Design review of an antibody Fv against ribosomal protein uL23

The target is uL23, a protein of the large ribosomal subunit, with this sequence: MSWDVIKHPHVTEKAMNDMDFQNKLQFAVDDRASKGEVADAVEEQYDVTVEQVNTQNTMDGEKKAVVRLSEDDDAQEVASRIGVF

The site is a largely acidic surface of helices, strands and loops. The starting Fv is: VH: EVQLVESGGGLVQPGGSLRLSCAASGFNFRRSRMNWVRQAPGKGLEWVGEIKSKNHGGTTHYAESVKGRFTISRDDSKNSLYLQMNSLKTEDTAVYYCARLHGGGVDIDDEGPGKAPWGQGTTVTVSS VL: DIVMTQTPLSLSVTPGQPASISCKSSQSLVNRFGFTTLNWVLQKPGQSPQRLIYEASNLDSGVPDRFSGSGSGTDFTLKISRVEAEDVGVYYCMQNLELTTFGQGTKLEIK

Backbone model:
Amino acid sequence: MSWDVIKHPHVTEKAMNDMDFQNKLQFAVDDRASKGEVADAVEEQYDVTVEQVNTQNTMDGEKKAVVRLSEDDDAQEVASRIGVF
Amino acid sequence: EVQLVESGGGLVQPGGSLRLSCAASGFNFRRSRMNWVRQAPGKGLEWVGEIKSKNHGGTTHYAESVKGRFTISRDDSKNSLYLQMNSLKTEDTAVYYCARLHGGGVDIDDEGPGKAPWGQGTTVTVSS
Amino acid sequence: DIVMTQTPLSLSVTPGQPASISCKSSQSLVNRFGFTTLNWVLQKPGQSPQRLIYEASNLDSGVPDRFSGSGSGTDFTLKISRVEAEDVGVYYCMQNLELTTFGQGTKLEIK
């Protein structure tokens, strides 16, 4: 793609709870990105398997993706590897 | 279109060997944990074994009834899953399915069937 | 090894009537992330199996809403609110928490 799907991880308290208790990571993503494009980008960039993607569009044009990883992946381990904590 | 197609079934004598293949298309095979499941004539489904994706170590696990005799492998460059069956017994007679049993409900796209495909099956008959 | 026990093993149902199938596991099916790893699979006559329900209660895409799943821990139920002729087949519960095991199957017939 000529544009980056994933802009940056979210590090809010809600994002940390999702990571710790639900095997999820949150990202700011391009507002043009589909759930499938987000899943593909996360899988390739972080070498994981994505189980589920939920997205939220805001009135500000920002898009948030909540990405649940497979049971073979651990969101805490992935976040540590990519330097979020 | 999401598809799994098994091949390689046939008639074999007890103690013989057979290799099954499964061709995958329409989904991210290299990132998927894959399974073999069998069904003896008139019986229920029996899990045979699994192989994890290579980024999860490519680790295999087997049902106790086939451990030591069956080997699961994959070739991600060909989107193919394999089952090598050695020391076959009459009780191994079954239809063999390849399937994606893990993951699912990933609503990446709102179209099409669920992401847990099963193949059509291939028949293995072990008989004198 | 996790044992999956289905009841009943056979059902004969008049079209339009409800059906209910029970599945019990020998141990909790909740994984380390809090998700329930219980699935329902249907094999129609002459066909390959197909998944109907994942994580105990979530319908797969294309599955009619007359199907529902419920339960938690070790006790699970599949319900069909109004059985139709196309629902004939064998229903299996399947766990994939620790390896994979199937229940014995429940054969649903129309009378």

Numbering is sequential along each chain. Binder residues are marked VH or VL, and all others belong to the target. The structures and effects described here are computed predictions, and none has been confirmed by experiment.

Initially, VH Arg30 and VH Arg31 face the acidic patch of Glu43, Glu44 and Asp47. VH Arg33, VH Lys52, VH His56 and VL Arg32 meet a second patch, from Glu71 to Asp74, while VH CDR3 reaches the strand carrying Glu51.

The first mutant, VH Asn28Tyr, replaces a residue that hydrogen-bonds to Glu43. With this substitution, the binder is expected to bind less tightly, so the starting Fv remains the working design. The tyrosine cannot be placed reliably, and loss of the hydrogen bond is only a possible cause.

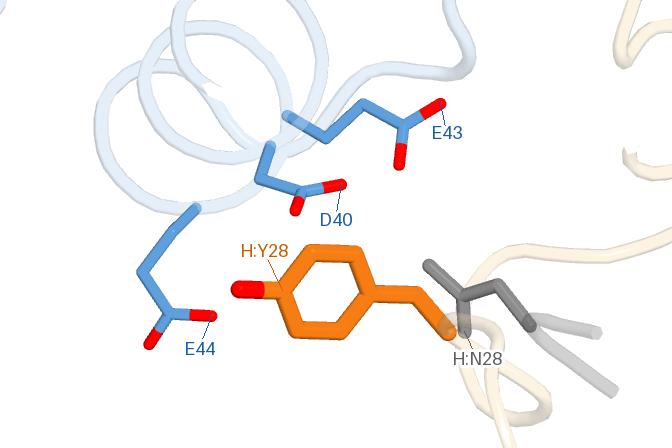
VH Asn28Tyr near Asp40, Glu43 and Glu44, with the old side chain gray, the new one orange and target residues blue. In every panel, a dashed line is a polar contact in that particular model; the text goes by what most predictions agree on, which may be fewer bonds.

VH Arg33Thr and VL Phe35Trp replace an arginine salt-bridged to Glu71 and Asp72 and a ring resting against Gln22 and Arg68. If both are made, binding is likely to be comparable, and neither is kept. The threonine only grazes Asp72, but the tryptophan covers Arg68, Ser70 and Glu71, and VL Asn31 hydrogen-bonds to Glu71. Gains and losses may cancel.

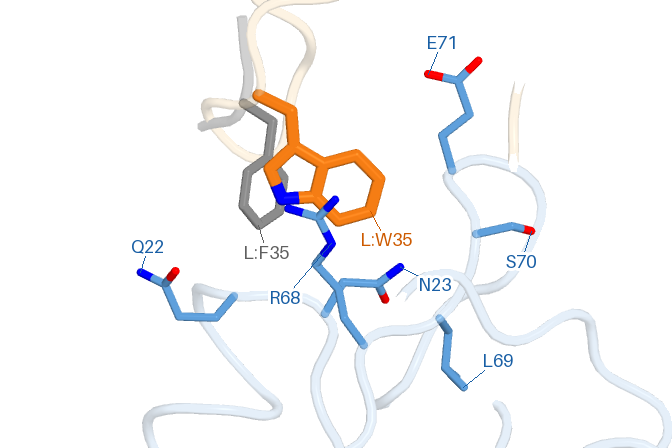
VL Phe35Trp near Gln22, Arg68, Ser70 and Glu71.

VH Asn55Tyr alters a residue that lies against Asp47 and hydrogen-bonds to its backbone, while VL Phe33Leu alters one touching Asn23 and Glu71. This mutant's predicted affinity drops sharply, and it is set aside. Its pose is too uncertain to show why.

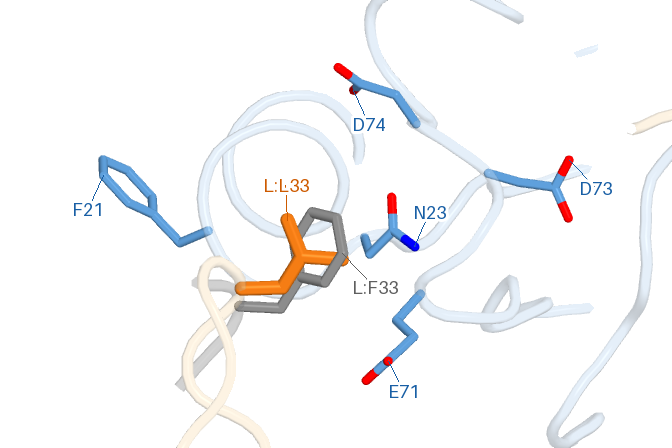
VL Phe33Leu near Asn23, Glu71 and Asp74.

VH His102Tyr changes a residue that just brushes Glu71. When it is introduced, the modelled complex is about as tight, and histidine stays. The tyrosine leans on Glu51 and VL Asn31 bonds to Glu71, perhaps offsetting the lost bridge between VH Arg33 and Glu71.

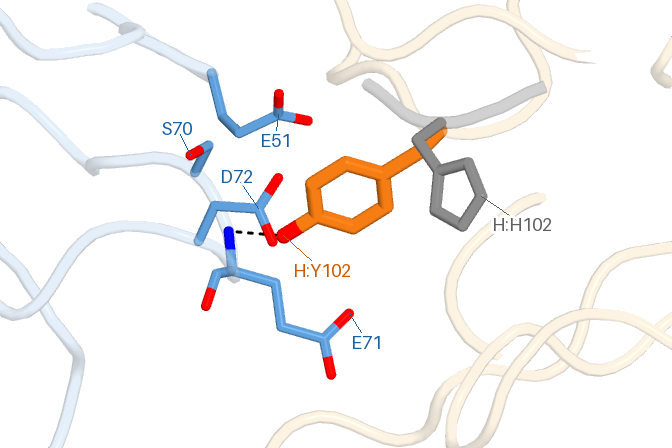
VH His102Tyr near Glu51, Glu71 and Asp72.

VH Glu111Gly removes a CDR3 side chain with no lasting target contact. With glycine, the binder is expected to bind more tightly, and this becomes the working design. Glycine makes no lasting contact either, so contacts do not explain the gain. Less negative charge near an acidic target, or a more flexible loop, may help.

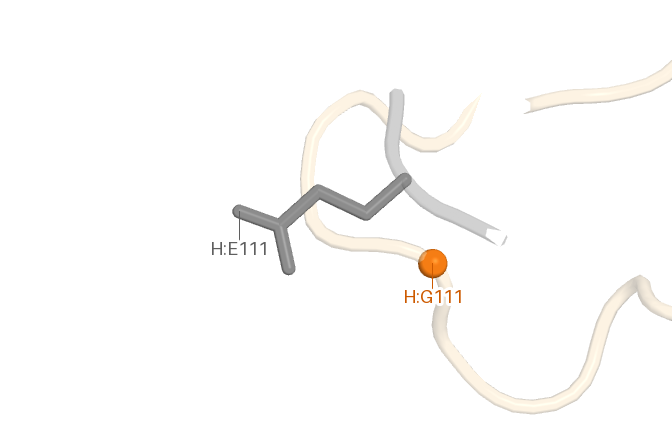
VH Glu111Gly, with no target residue close enough to draw.

VH Gly105Ser comes with VL Phe35Tyr. In the working design, the glycine skims Glu51 and Gln52 and the phenylalanine rests on Arg68. If both are made, binding is likely to be better, and both carry forward. The serine hydrogen-bonds to Glu43, while the tyrosine lies against Gln22 and Arg68 and bonds to the Gln22 backbone. VH Gly111 now pairs with the Val53 backbone, and VH Pro113 meets Glu51 as other loop contacts there lapse. Either new hydroxyl could contribute.

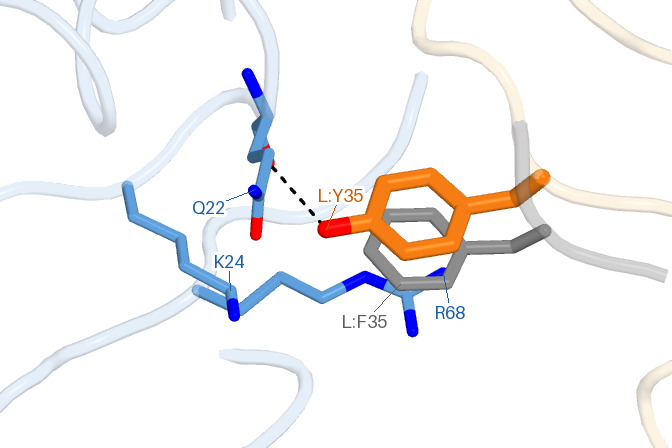
VL Phe35Tyr near Gln22, Lys24 and Arg68.

VH Arg33Lys and VL Phe33Leu change the arginine bridging Glu71 and Asp72 and the ring now touching Asn23, Glu71 and Asp74. This mutant's computed affinity decreases greatly, and neither is kept. The lysine holds no target residue, the leucine retains only Asn23, and VL Arg32 loses Asp74. Since threonine at VH 33 is tolerated in another pairing, suspicion falls on the leucine.

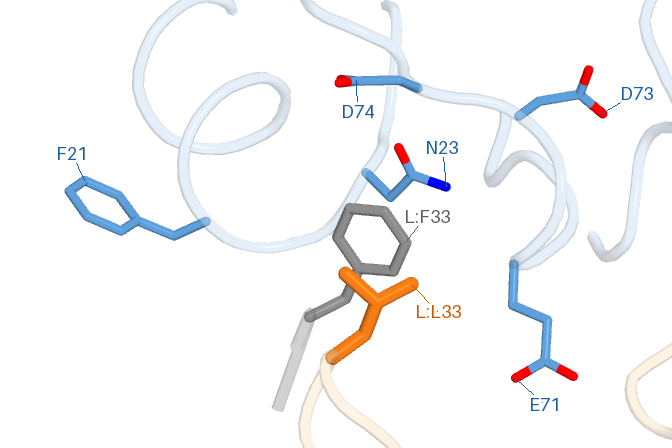
VL Phe33Leu beside Phe21, Asn23, Glu71 and Asp74.

VH Gly103Ala and VH Ser105Gly alter a faint contact with Glu51 and the hydrogen bond to Glu43, respectively. When they are introduced, the predicted complex is weaker, and the working design stands. The alanine adds no contact, while the serine's bond and the pairing of VH Gly111 with Val53 disappear, suggesting a shifted loop.

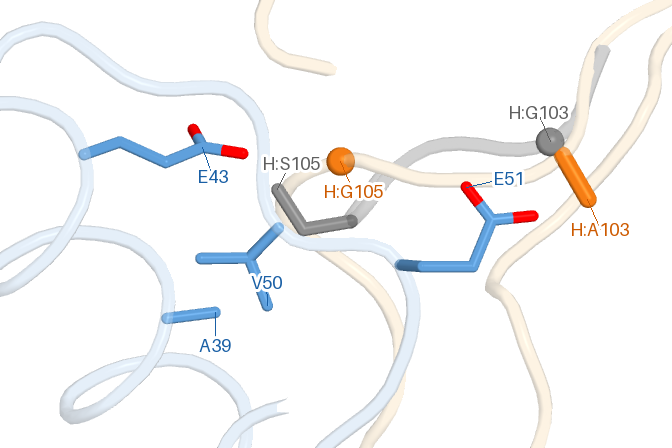
VH Ser105Gly and VH Gly103Ala near Glu43, Val50 and Glu51.

VH Asn55Lys, at the residue bonded to the Asp47 backbone, is combined with the same VH Ser105Gly. With these, the binder is expected to bind far less tightly, and both are dropped. The lysine still touches Asp47 but loses the hydrogen bond and approaches Arg81. Repulsion there may contribute, and new CDR3 backbone bonds to Glu51 apparently do not compensate.

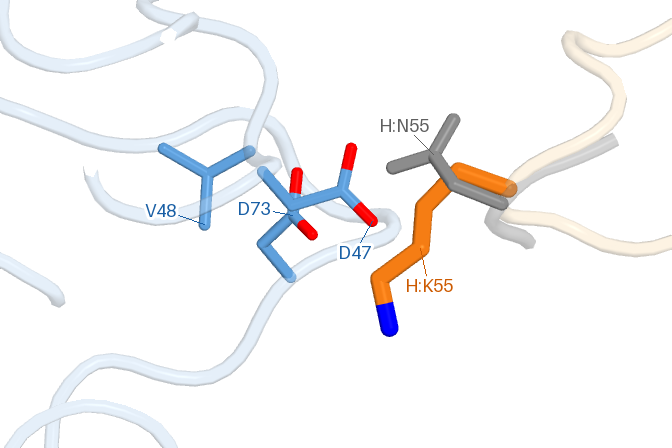
VH Asn55Lys near Asp47, Val48 and Asp73.

VH Pro113Glu and VL Tyr35Gly replace the proline against Glu51 and the ring against Gln22 and Arg68. If both are made, binding is likely to be much poorer, so neither is kept. Neither new residue holds a contact. Lost packing and an added acid near Glu51 are both plausible causes.

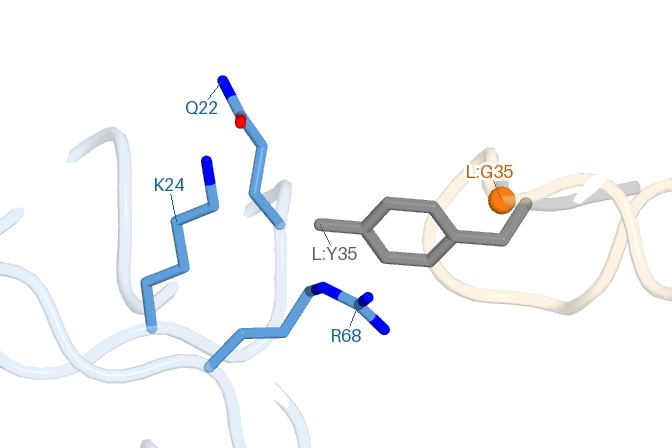
VL Tyr35Gly near Gln22, Lys24 and Arg68.

VH His56Arg changes a residue touching Asp72 and hydrogen-bonded to Asp73, while VH Gly111Glu changes the partner of Val53. This mutant's predicted affinity falls steeply, and it is set aside. The arginine forms a salt bridge with Asp73, but the Val53 bond is lost. The earlier single substitution at VH 111 points to the glutamate, without clearing the arginine.

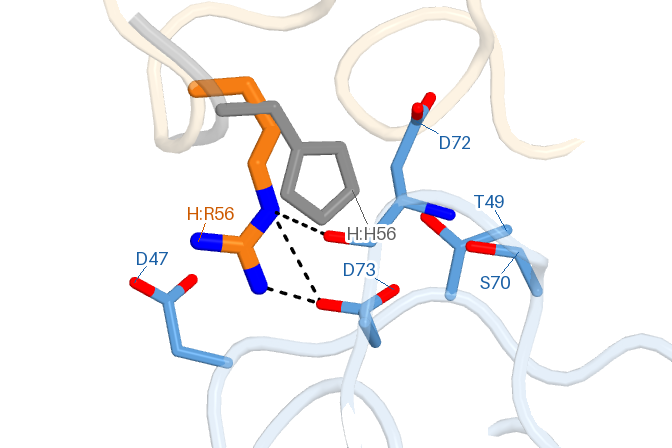
VH His56Arg near Asp47, Asp72 and Asp73.

VH Ser105Tyr and VH Asp109Glu replace the serine bonded to Glu43 and an aspartate that grazes Lys35. When they are introduced, the modelled complex is tighter, and both join the working design. The tyrosine lies along Glu51 and Gln52, and both it and VH Val106 form backbone bonds with Glu51. VH Val106 and VH Asp110 settle against Lys35, though the Val53 bond goes. The glutamate only skims Lys35 and Asn54. A better-seated loop may explain the gain, but neither substitution is tested alone.

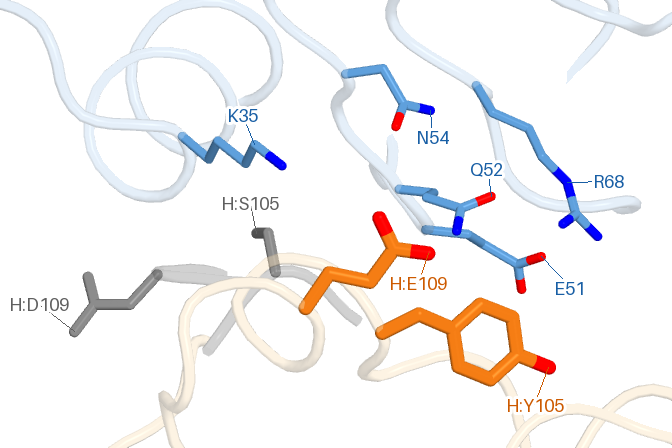
VH Ser105Tyr and VH Asp109Glu near Lys35, Glu51, Gln52 and Asn54, with the old binder overlaid on the new pose.

VH Arg31Gly and VL Phe33Arg replace the arginine engaging Glu43, Glu44, Asp47 and Thr49 and the ring against Asn23 and Glu71. With these, the binder is expected to bind much less tightly, and neither is kept. The glycine retains only the backbone bond to Thr49, and the new arginine touches only Asn23. Lost salt bridges and lost packing may both matter.

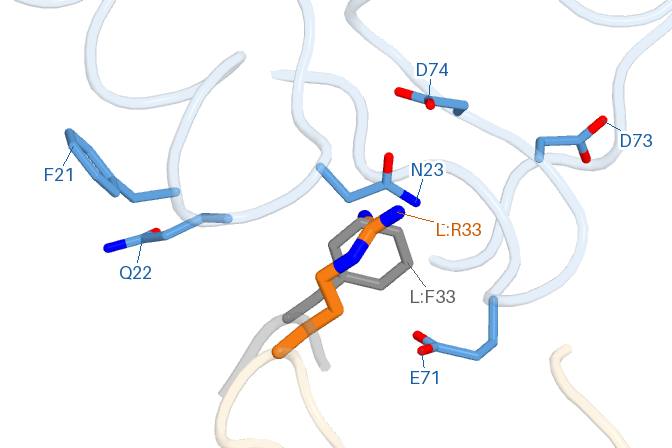
VL Phe33Arg near Asn23, Glu71, Asp73 and Asp74.

VH Arg100Glu and VH Glu109Gln alter marginal contacts, the first with Thr49 and the second with Lys35 and Asn54. If both are made, binding is likely to be poorer, and the working design stands. Neither new residue engages the target, and VH Tyr105 and VH Val106 each lose a contact with Glu51, suggesting an indirect effect on loop shape.

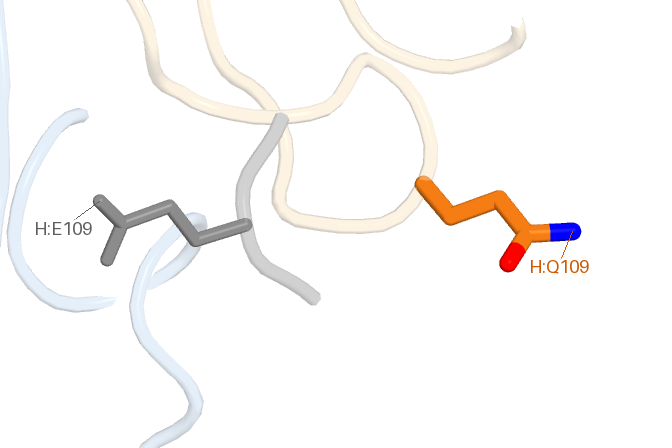
VH Glu109Gln, with the old binder overlaid on the new pose and no target residue close enough to draw.

VL Glu55Tyr replaces an acid that sits near Glu51 and forms a salt bridge with Arg68. This mutant's computed affinity decreases sharply, and glutamate stays. The tyrosine hydrogen-bonds to Glu51, but the bridge is lost, as is the backbone bond from VH Tyr105 to Glu51. Pairing with Arg68 seems to outweigh any repulsion between the acids.

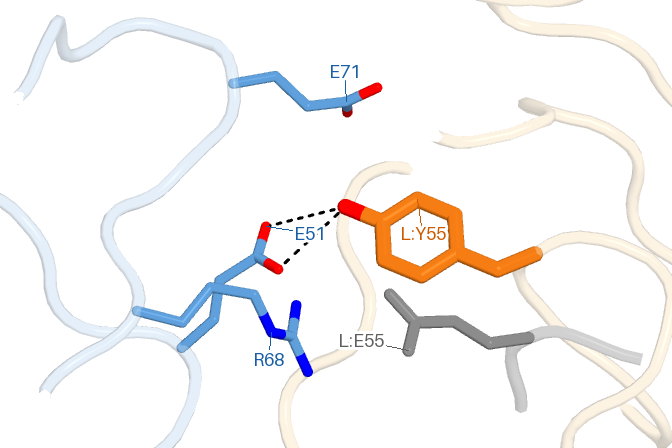
VL Glu55Tyr near Glu51, Arg68 and Glu71.

The best design of the series carries VH Gly105Tyr, VH Asp109Glu, VH Glu111Gly and VL Phe35Tyr. It is predicted to bind far better than the start, with a confidently modelled interface. Its sequence is: VH: EVQLVESGGGLVQPGGSLRLSCAASGFNFRRSRMNWVRQAPGKGLEWVGEIKSKNHGGTTHYAESVKGRFTISRDDSKNSLYLQMNSLKTEDTAVYYCARLHGGYVDIEDGGPGKAPWGQGTTVTVSS VL: DIVMTQTPLSLSVTPGQPASISCKSSQSLVNRFGYTTLNWVLQKPGQSPQRLIYEASNLDSGVPDRFSGSGSGTDFTLKISRVEAEDVGVYYCMQNLELTTFGQGTKLEIK

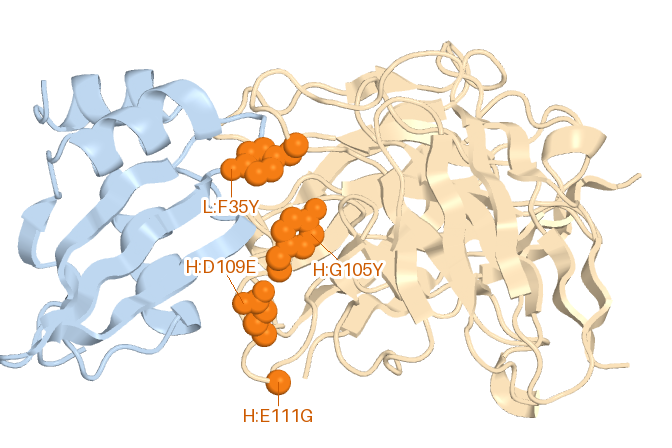
The final complex, with the target pale blue, the binder pale orange and side chains that differ from the start as orange spheres.

The predictions favor basic and polar residues against the two acidic patches: VH Asn28, VH Arg30, VH Arg31 and VH Asn55 at the first, and VH Arg33, VH Lys52, VH His56 and VL Arg32 at the second. They also favor phenylalanine at VL 33, tyrosine at VL 35 and an acid at VL 55 for Arg68. In VH CDR3, they favor glycine at 111, tyrosine at 105 and valine at 106 along the Glu51 strand, and aspartate at 110 beside Lys35. Many of these preferences rest on paired substitutions or on contacts alone.

They argue against tyrosine at VH 28 or VL 55, glutamate at VH 111, and removal of either VL CDR1 ring. Despite the acidic surface, added positive charge is no general remedy: the mutants carrying VH Lys55, VH Arg56 or VL Arg33, each with a second substitution, are all predicted to bind much more weakly.